User: The target is ribonuclease T1.

Target sequence: MQFTALFLSLVAVASAAPTELLSRDATTCGTVYYSASQVDSASQAACQYVQNGGTAGGSTYPHKYNNYEGFDFPVNGPYYEFPIKSGGAYTGGSPGADRVVINGNCDEAGVITHRGASGNNFVGCSGTS

Starting binder sequence: QNNQMDIDDVEQMVRRIFDRLELEVEENGDGEDKKEISKLLQSLRKIALKIVKKIFKMMQQQQ

The predicted pose of the binder on its target:
Amino acid sequence: MQFTALFLSLVAVASAAPTELLSRDATTCGTVYYSASQVDSASQAACQYVQNGGTAGGSTYPHKYNNYEGFDFPVNGPYYEFPIKSGGAYTGGSPGADRVVINGNCDEAGVITHRGASGNNFVGCSGTS
Amino acid sequence: QNNQMDIDDVEQMVRRIFDRLELEVEENGDGEDKKEISKLLQSLRKIALKIVKKIFKMMQQQQ
């Protein structure tokens, strides 16, 4: 009967990844504030789904956004919309009123909302026009 | 009326209707009814989009 119990092995050096500059400013949708990191986190989640061809949970997000409102995005389409929520990344369920918009290259285009829009339309959150 | 609406336009209209309905449930619903109705709306959205896609495929087979 031979055994050697090894009780170690935890030098997992989590490399401190360089802090990436956030590519988006903070925004306010109606009265709801989202920090730059919340916008970036939602956009990164949308990007992963777009690139993998999937959706969050059992939802229909992300999907193409046709820009009928005519927002002047600083990046070219095609565009995709994905929910942004204050409580963390959207993983399915009720989408709420607010969306990040990215393009097929995962560039952040803007943030839009149903809050304060007439009917079923979108208006821009602060910084999206 | 001549329109050049493509499938992306129709699908977006459908999604916006369901966005509105889910917002109404979120703002006016309570507890367990809110969650149940939201789940039903999410399922119905998927069905509606499937129907739209099937209709467009039938129309593209015009003879």

Advisor: All structures here are predicted, and every binding outcome is computed from them rather than measured.

User: Is it correct to say that the candidate with D9Y, I17F, E22W and Q42E outperforms the starting binder?

Advisor: No, it is predicted to underperform. Originally, binder D9 hydrogen-bonds to target N66 and binder Q42 rests against target G93, while I17 and E22 only graze the target. The candidate has no reliable bound arrangement, so no single swap can be blamed. The starting binder remains the current lead.

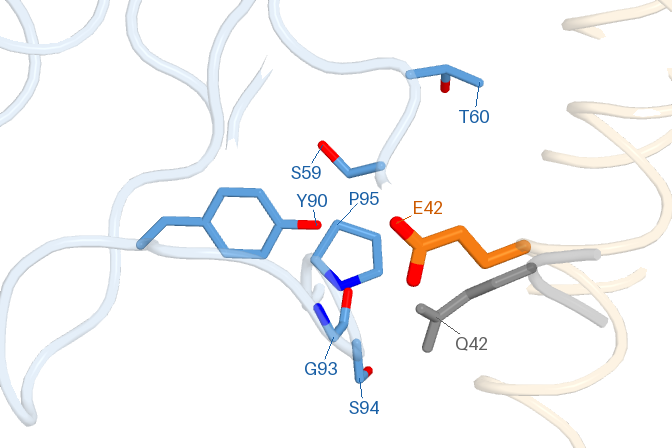
Q42E near target G93, S94 and P95, with the old side chain gray, the new one orange and target residues blue. The close-ups each come from a single predicted structure, whose polar contacts are dashed; the description keeps to bonds found in a majority of the models.

User: Is Q12D with I47M harmful or helpful to the complex?

Advisor: Helpful, by prediction, and this becomes the current lead. On the binder's first helix, Q12 lies against target Y65 and N66, hydrogen-bonding to the latter's side chain and backbone. D12 keeps the side-chain bond and meets target Y68, despite the like charge of target E81 nearby. Binder R16 also gains a bond to the backbone of target N120. Position 47, on the second helix, makes no lasting contact, so Q12D is the likelier cause, though it is not isolated.

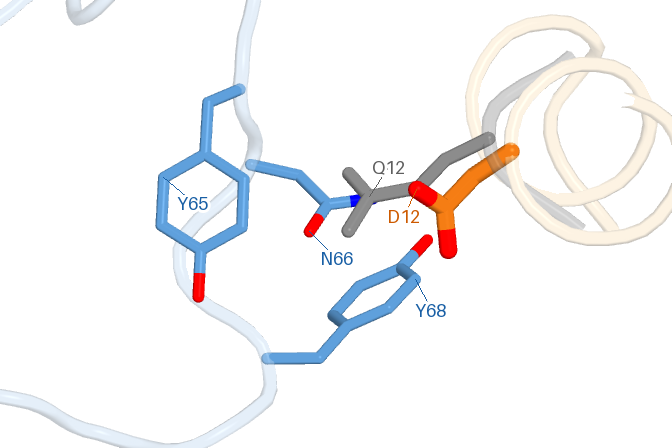
Q12D beside target Y65, N66 and Y68.

User: Does D12E make this a weaker binder?

Advisor: Yes, it is predicted to be weaker, so D12 stays. Glutamate still touches target Y68 and sits near E81, but loses the hydrogen bond to target N66. Since the charge is unchanged, the longer side chain may simply fit less well.

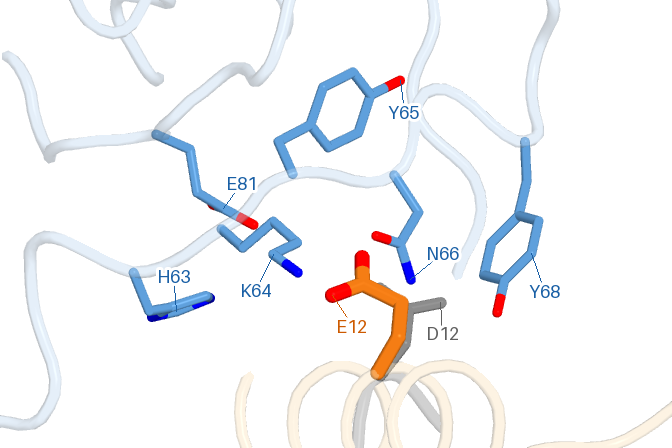
D12E with target N66, Y68 and E81.

User: Is Q42D expected to enhance or reduce affinity?

Advisor: It is expected to do neither, and is not kept. Both side chains rest on target G93 from the second helix. Gains and losses elsewhere may cancel: binder R15 picks up a hydrogen bond to target T60, for example, while binder D19 loses one to target Y61.

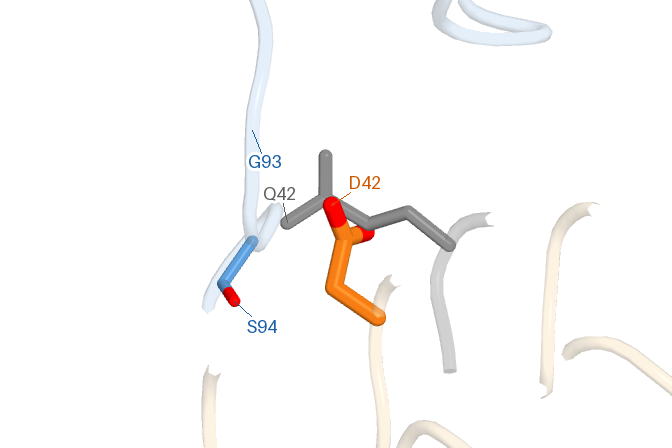
Q42D next to target G93 and S94.

User: What verdict would you give R16Q?

Advisor: Very unfavourable; predicted binding drops sharply. Binder R16, on the first helix, forms a salt bridge with target E69, bonds to the backbone of target N120 and lies against N120 and F122. With glutamine, the binder cannot be placed reliably, plausibly because it lacks both arginine's charge and its reach.

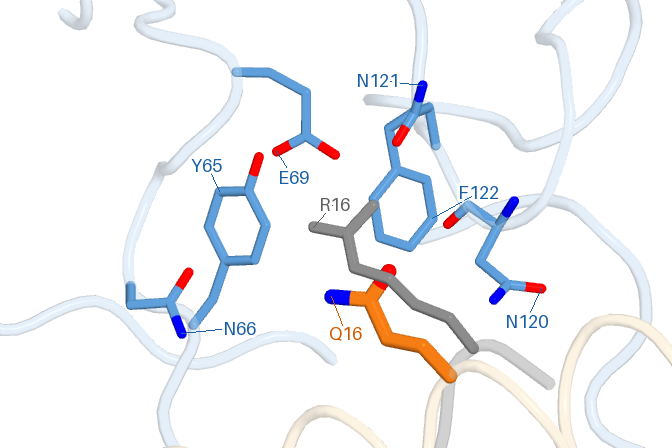
R16Q among target E69, N120 and F122.

User: How would D12L change the binder's engagement with the target?

Advisor: It greatly weakens predicted engagement, leaving no dependable pose. Binder D12 hydrogen-bonds to target N66 and touches Y68. Leucine removes the like charge near target E81, but a hydrophobic side chain probably suits these polar surroundings poorly.

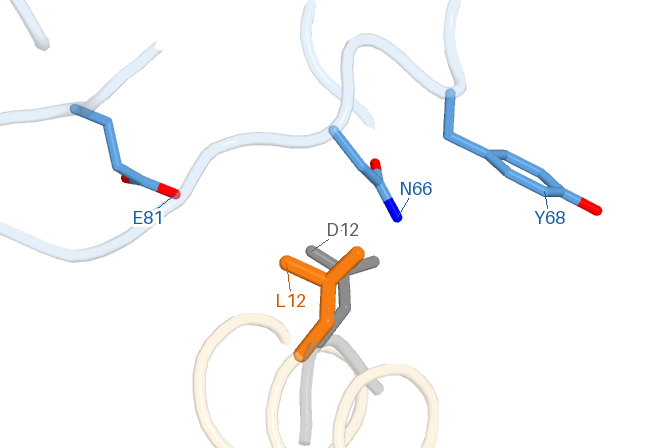
D12L near target N66, Y68 and E81.

User: Is it correct that R15Q outperforms the current lead?

Advisor: Yes, by a wide predicted margin, and it is carried forward. In the first helix, R15 only leans on target H63. Q15 keeps that contact and hydrogen-bonds to target T60 and H63, while binder R45 gains packing against target Y61. The shorter, neutral amide can both donate and accept hydrogen bonds, which seems to suit this patch.

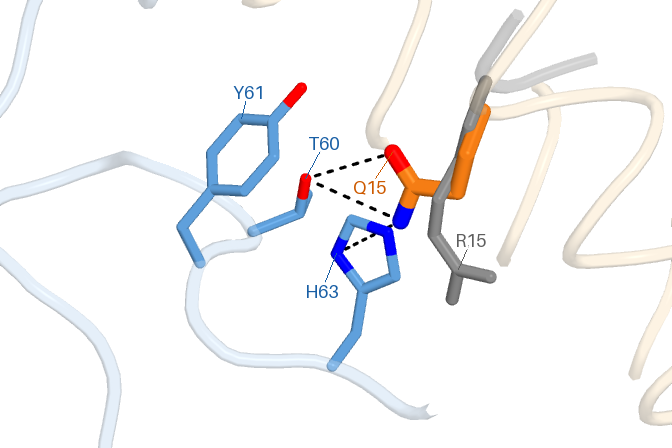
R15Q with target T60, Y61 and H63.

User: Are D12K, E22Q, Q42L and R45K together harmful or helpful?

Advisor: Very harmful, according to the prediction, and no trustworthy pose emerges. In the current lead, binder D12 and R45 hydrogen-bond to target N66 and Y61 respectively, while binder E22 and Q42 touch target P95 and G93. Reversing the charge at 12 or losing arginine's bonding group at 45 could matter, but the effects cannot be separated.

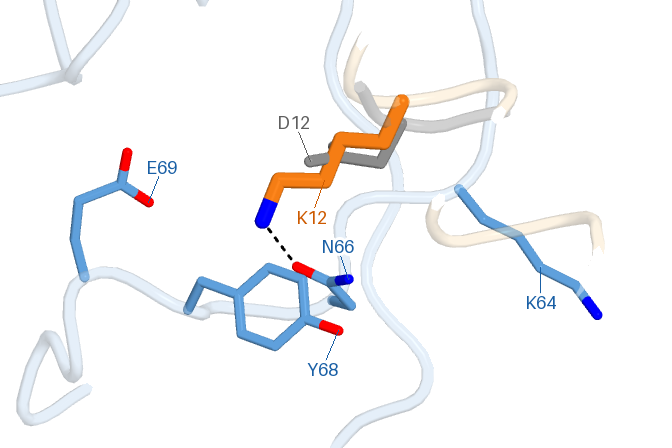
D12K beside target K64, N66, Y68 and E69.

User: Can you tell me whether R16M weakens the binder?

Advisor: Yes, modelled binding is weaker, so R16 stays. Methionine nestles against target H114, N120, N121 and F122, but gives up the salt bridge to target E69 and the backbone bond to N120. Binder D12 also shifts from target N66 to Y68. Extra packing apparently cannot replace arginine's polar interactions.

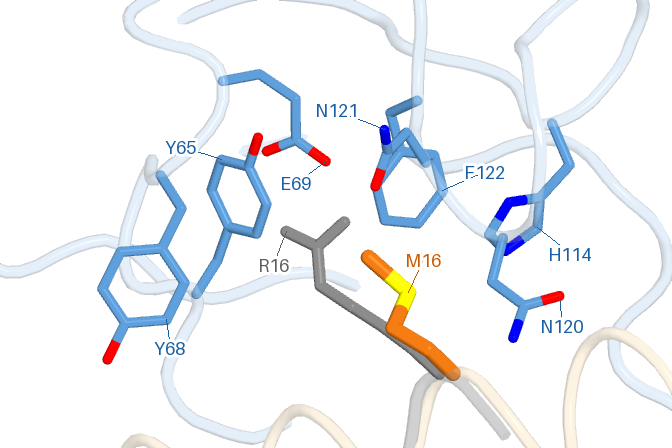
R16M among target E69, H114, N120 and F122.

User: Should R20M be affinity-enhancing or affinity-reducing?

Advisor: Neither is expected, and the current lead stands. This first-helix swap trades a hydrogen bond to the backbone of target G119 for packing against target H114 and N120, seemingly an even exchange. Target N66 meanwhile bonds to the backbone of binder D8 instead of to binder D12.

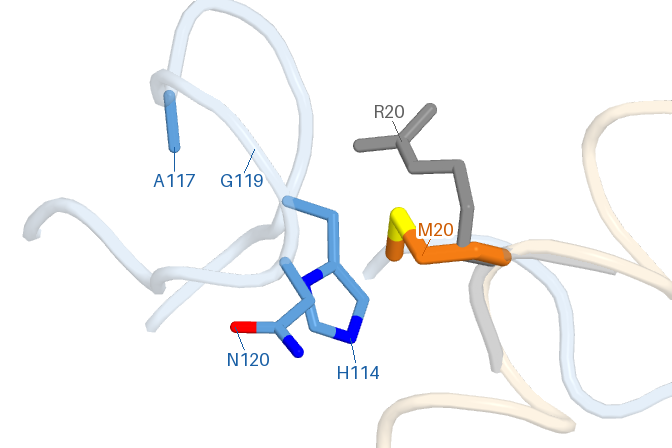
R20M near target H114, G119 and N120.

User: What is your verdict on R16K, L23Y, E26I and Q42E together?

Advisor: Strongly unfavourable; computed binding falls a long way. Binder K16 retains the salt bridge with target E69 but not the backbone bond to N120. Binder L23 fits against target G96, A97 and H114, whereas tyrosine keeps only A97. Binder I26 loses a hydrogen bond to target S94, and binder E42 gains one to the backbone of target S59. Any of the losses may contribute, and the salt bridge is not enough to rescue this candidate.

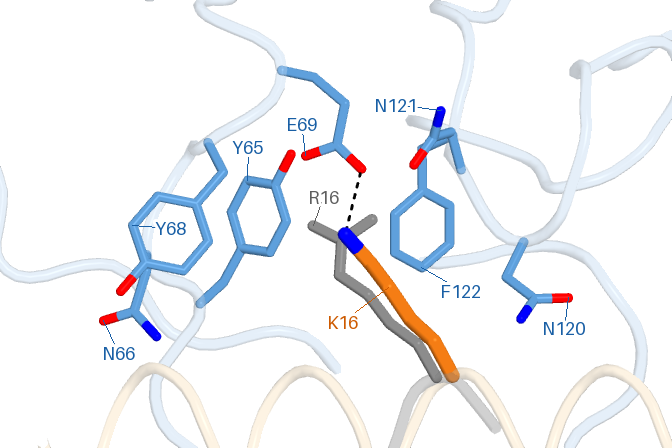
R16K with target E69, N120 and F122.

User: How would D9E, R20M, S38L and L44Q change engagement?

Advisor: They strengthen it in the prediction, and all four enter the current lead. Binder E9 still touches target Y68 but loses aspartate's hydrogen bond to it, and binder M20 again lies against target H114 and N120. Binder position 38 only brushes target S94 either way, and 44 has no stable contact.

Elsewhere, binder Q42 gains a hydrogen bond to target S94, and binder D12 moves from target N66 to Y68, so its N66 bond appears dispensable. R20M alone is neutral, and the contacts do not clearly explain the gain.

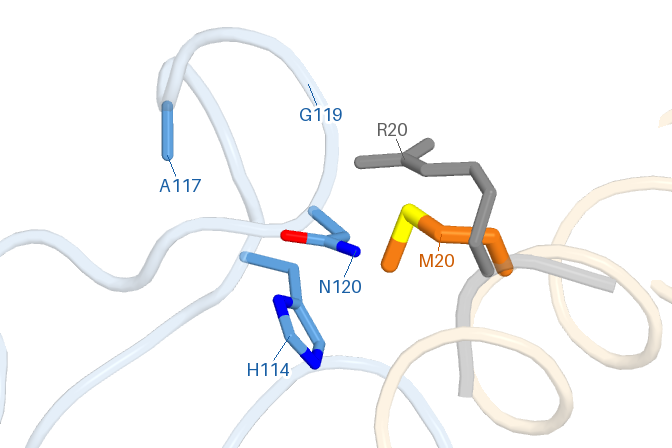
R20M beside target H114, A117, G119 and N120.

User: Would it be correct to say that L38A, Q42I, R45D and L49I improve on the current lead?

Advisor: No, this candidate is predicted to do far worse. Among these second-helix swaps, A38 and I49 leave their contacts much as before. I42 stays on target G93 but cannot bond to S94, while D45 loses arginine's hydrogen bond to target Y61 and scarcely reaches T60. Bonds from binder Q15 to target H63 and from binder K46 to target G58 also go. Together these losses probably outweigh the contacts gained elsewhere.

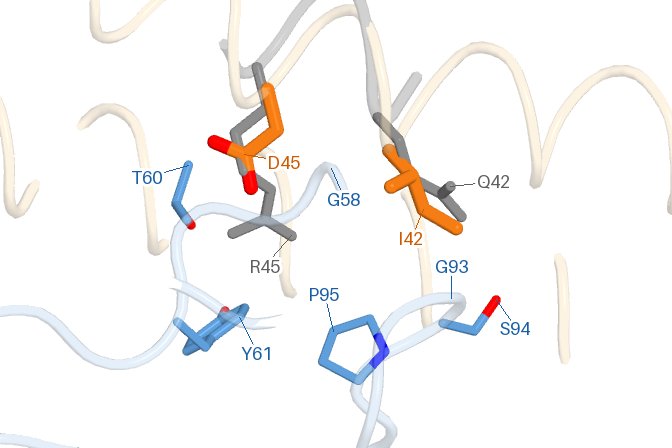
Q42I and R45D with target T60, Y61, G93 and S94.

User: Is the combination of D8V, E9R, L23Y and K46T harmful or helpful?

Advisor: Markedly harmful to predicted binding. Binder V8 forfeits aspartate's salt bridge with target K64, and binder T46 loses lysine's bond to the backbone of target G58. Binder Y23 keeps target A97 but exchanges G96 and H114 for R115, while binder R9 still touches target Y68. Tyrosine may be too bulky at 23, although it again comes with other swaps.

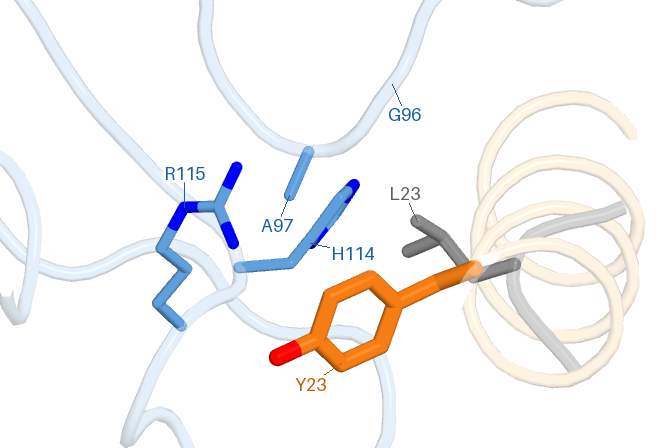
L23Y among target G96, A97, H114 and R115.

User: Do G29V and Q62M make the binder weaker?

Advisor: Not weaker, just equivalent in the prediction, and neither is kept. Binder position 29 is in the loop and 62 is near the end of the second helix. Neither has a consistent target contact before or after.

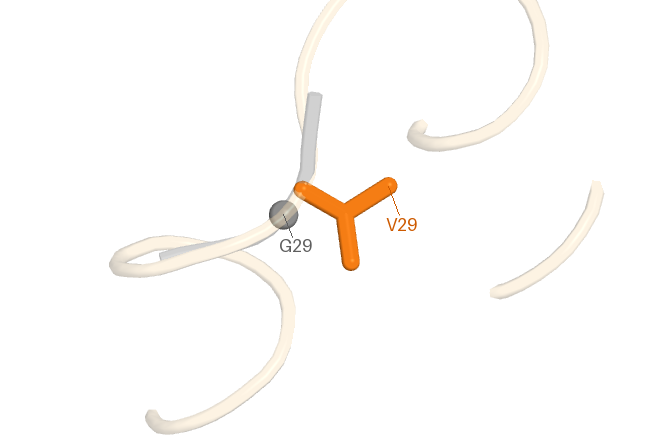
G29V, with no target residue close enough to draw.

User: Is K35R expected to raise or lower affinity?

Advisor: Affinity is expected to stay about level, so K35 remains. The swap preserves a positive charge at a second-helix position where neither side chain steadily engages the target.

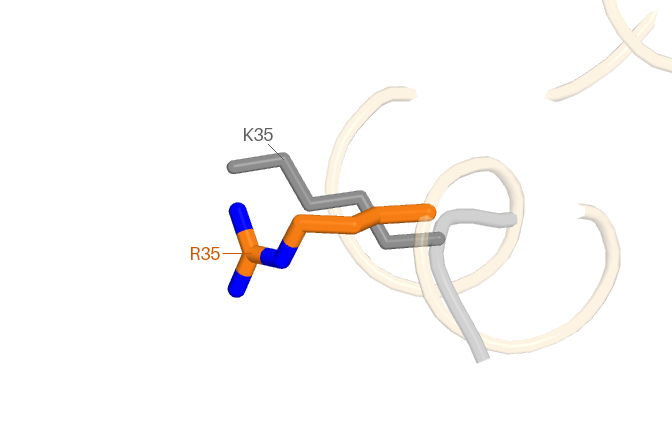
K35R, with no target residue within drawing range.

User: What verdict do M13Y and E36A get?

Advisor: Neutral; predicted binding is flat and the current lead is unchanged. Binder Y13 just grazes target N120, where methionine has no steady contact, and binder position 36 stays out of the interface. The larger ring seems to find little to hold.

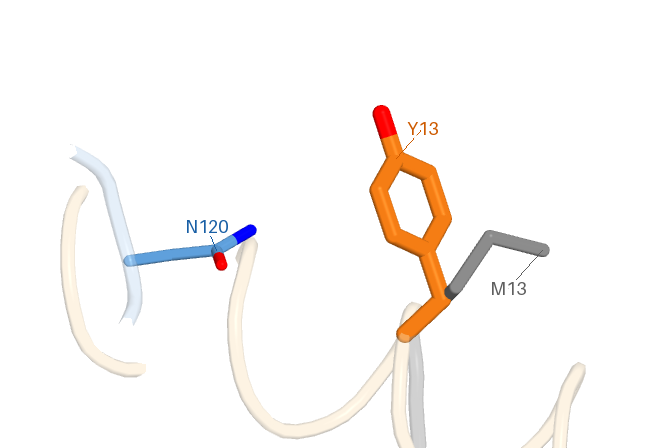
M13Y near target N120.

User: What would D8W, D19F, E22H and R45M do to engagement?

Advisor: They are predicted to weaken it severely, with no credible bound arrangement. Binder D19 normally forms a salt bridge with target R99 and hydrogen-bonds to target Y61 and H114, none of which phenylalanine can do. The other swaps replace the partners of target K64 and S94, and another partner of Y61. Losing D19 is a plausible cause, but not an isolated one.

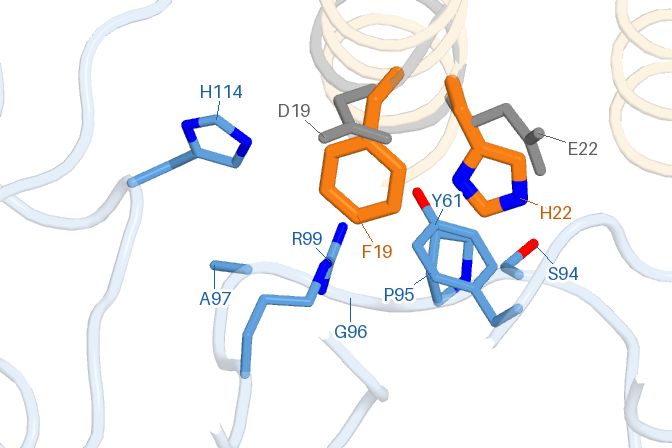
D19F and E22H laid onto the earlier design's pose, near target Y61, S94, R99 and H114.

User: Is it correct that the candidate with D8E, E22D, L23S and Q42D outperforms the current lead?

Advisor: No, its predicted binding is much poorer. Binder E8 preserves the salt bridge with target K64, but D22 and D42 both lose their hydrogen bonds to target S94. Binder S23 gives up leucine's packing and only skims target H114, while binder M20, R45 and K46 also lose packing. The shorter side chains may fall short of the target's loops, though their separate effects are unknown.

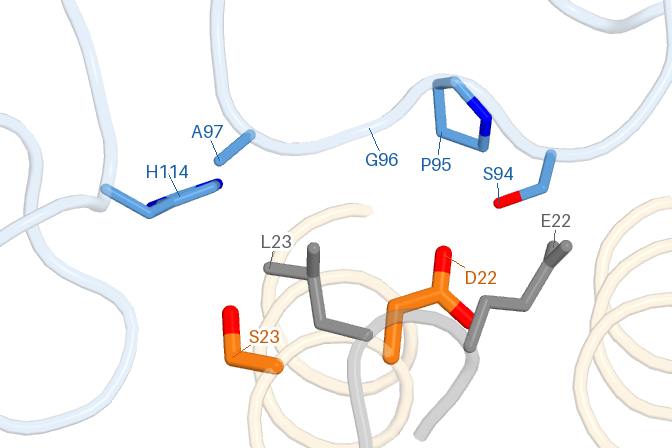
L23S and E22D beside target S94, P95, G96, A97 and H114.

User: Which design comes out best overall?

Advisor: The current lead, carrying D9E, Q12D, R15Q, R20M, S38L, L44Q and I47M. It is predicted to bind far better than the start, with a confidently modelled interface.

Final sequence: QNNQMDIDEVEDMVQRIFDMLELEVEENGDGEDKKEILKLLQSQRKMALKIVKKIFKMMQQQQ

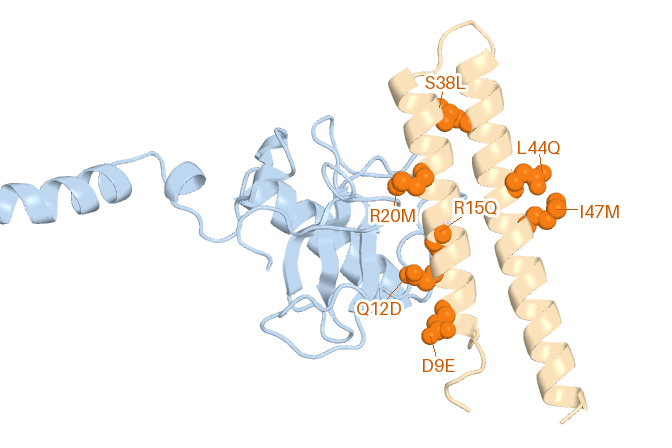
The final complex, with the target pale blue, the binder pale orange and side chains that differ from the start as orange spheres.

User: What does this target want from a binder?

Advisor: The predictions favor a largely polar face on the first helix. Single swaps give the clearest support to glutamine at 15 for bonding to target T60 and H63, arginine at 16 for target E69, N120 and F122, and a short aspartate at 12 beside target Y68.

Combined swaps suggest, less firmly, keeping acids at binder 8 and 19 for target K64 and R99, glutamate at 22 for target S94, and leucine at 23 against target G96, A97 and H114. On the second helix, they favor long hydrogen-bonding side chains: Q42, R45 and K46 for target S94, Y61 and the G58 backbone. Binder position 20 accepts arginine or methionine, and swaps confined to positions outside the interface change little.

The predictions argue against glutamate or leucine at 12, a return to arginine at 15, and glutamine or methionine at 16. They also disfavor combinations that put tyrosine or serine at 23 or strip away several polar contacts at once.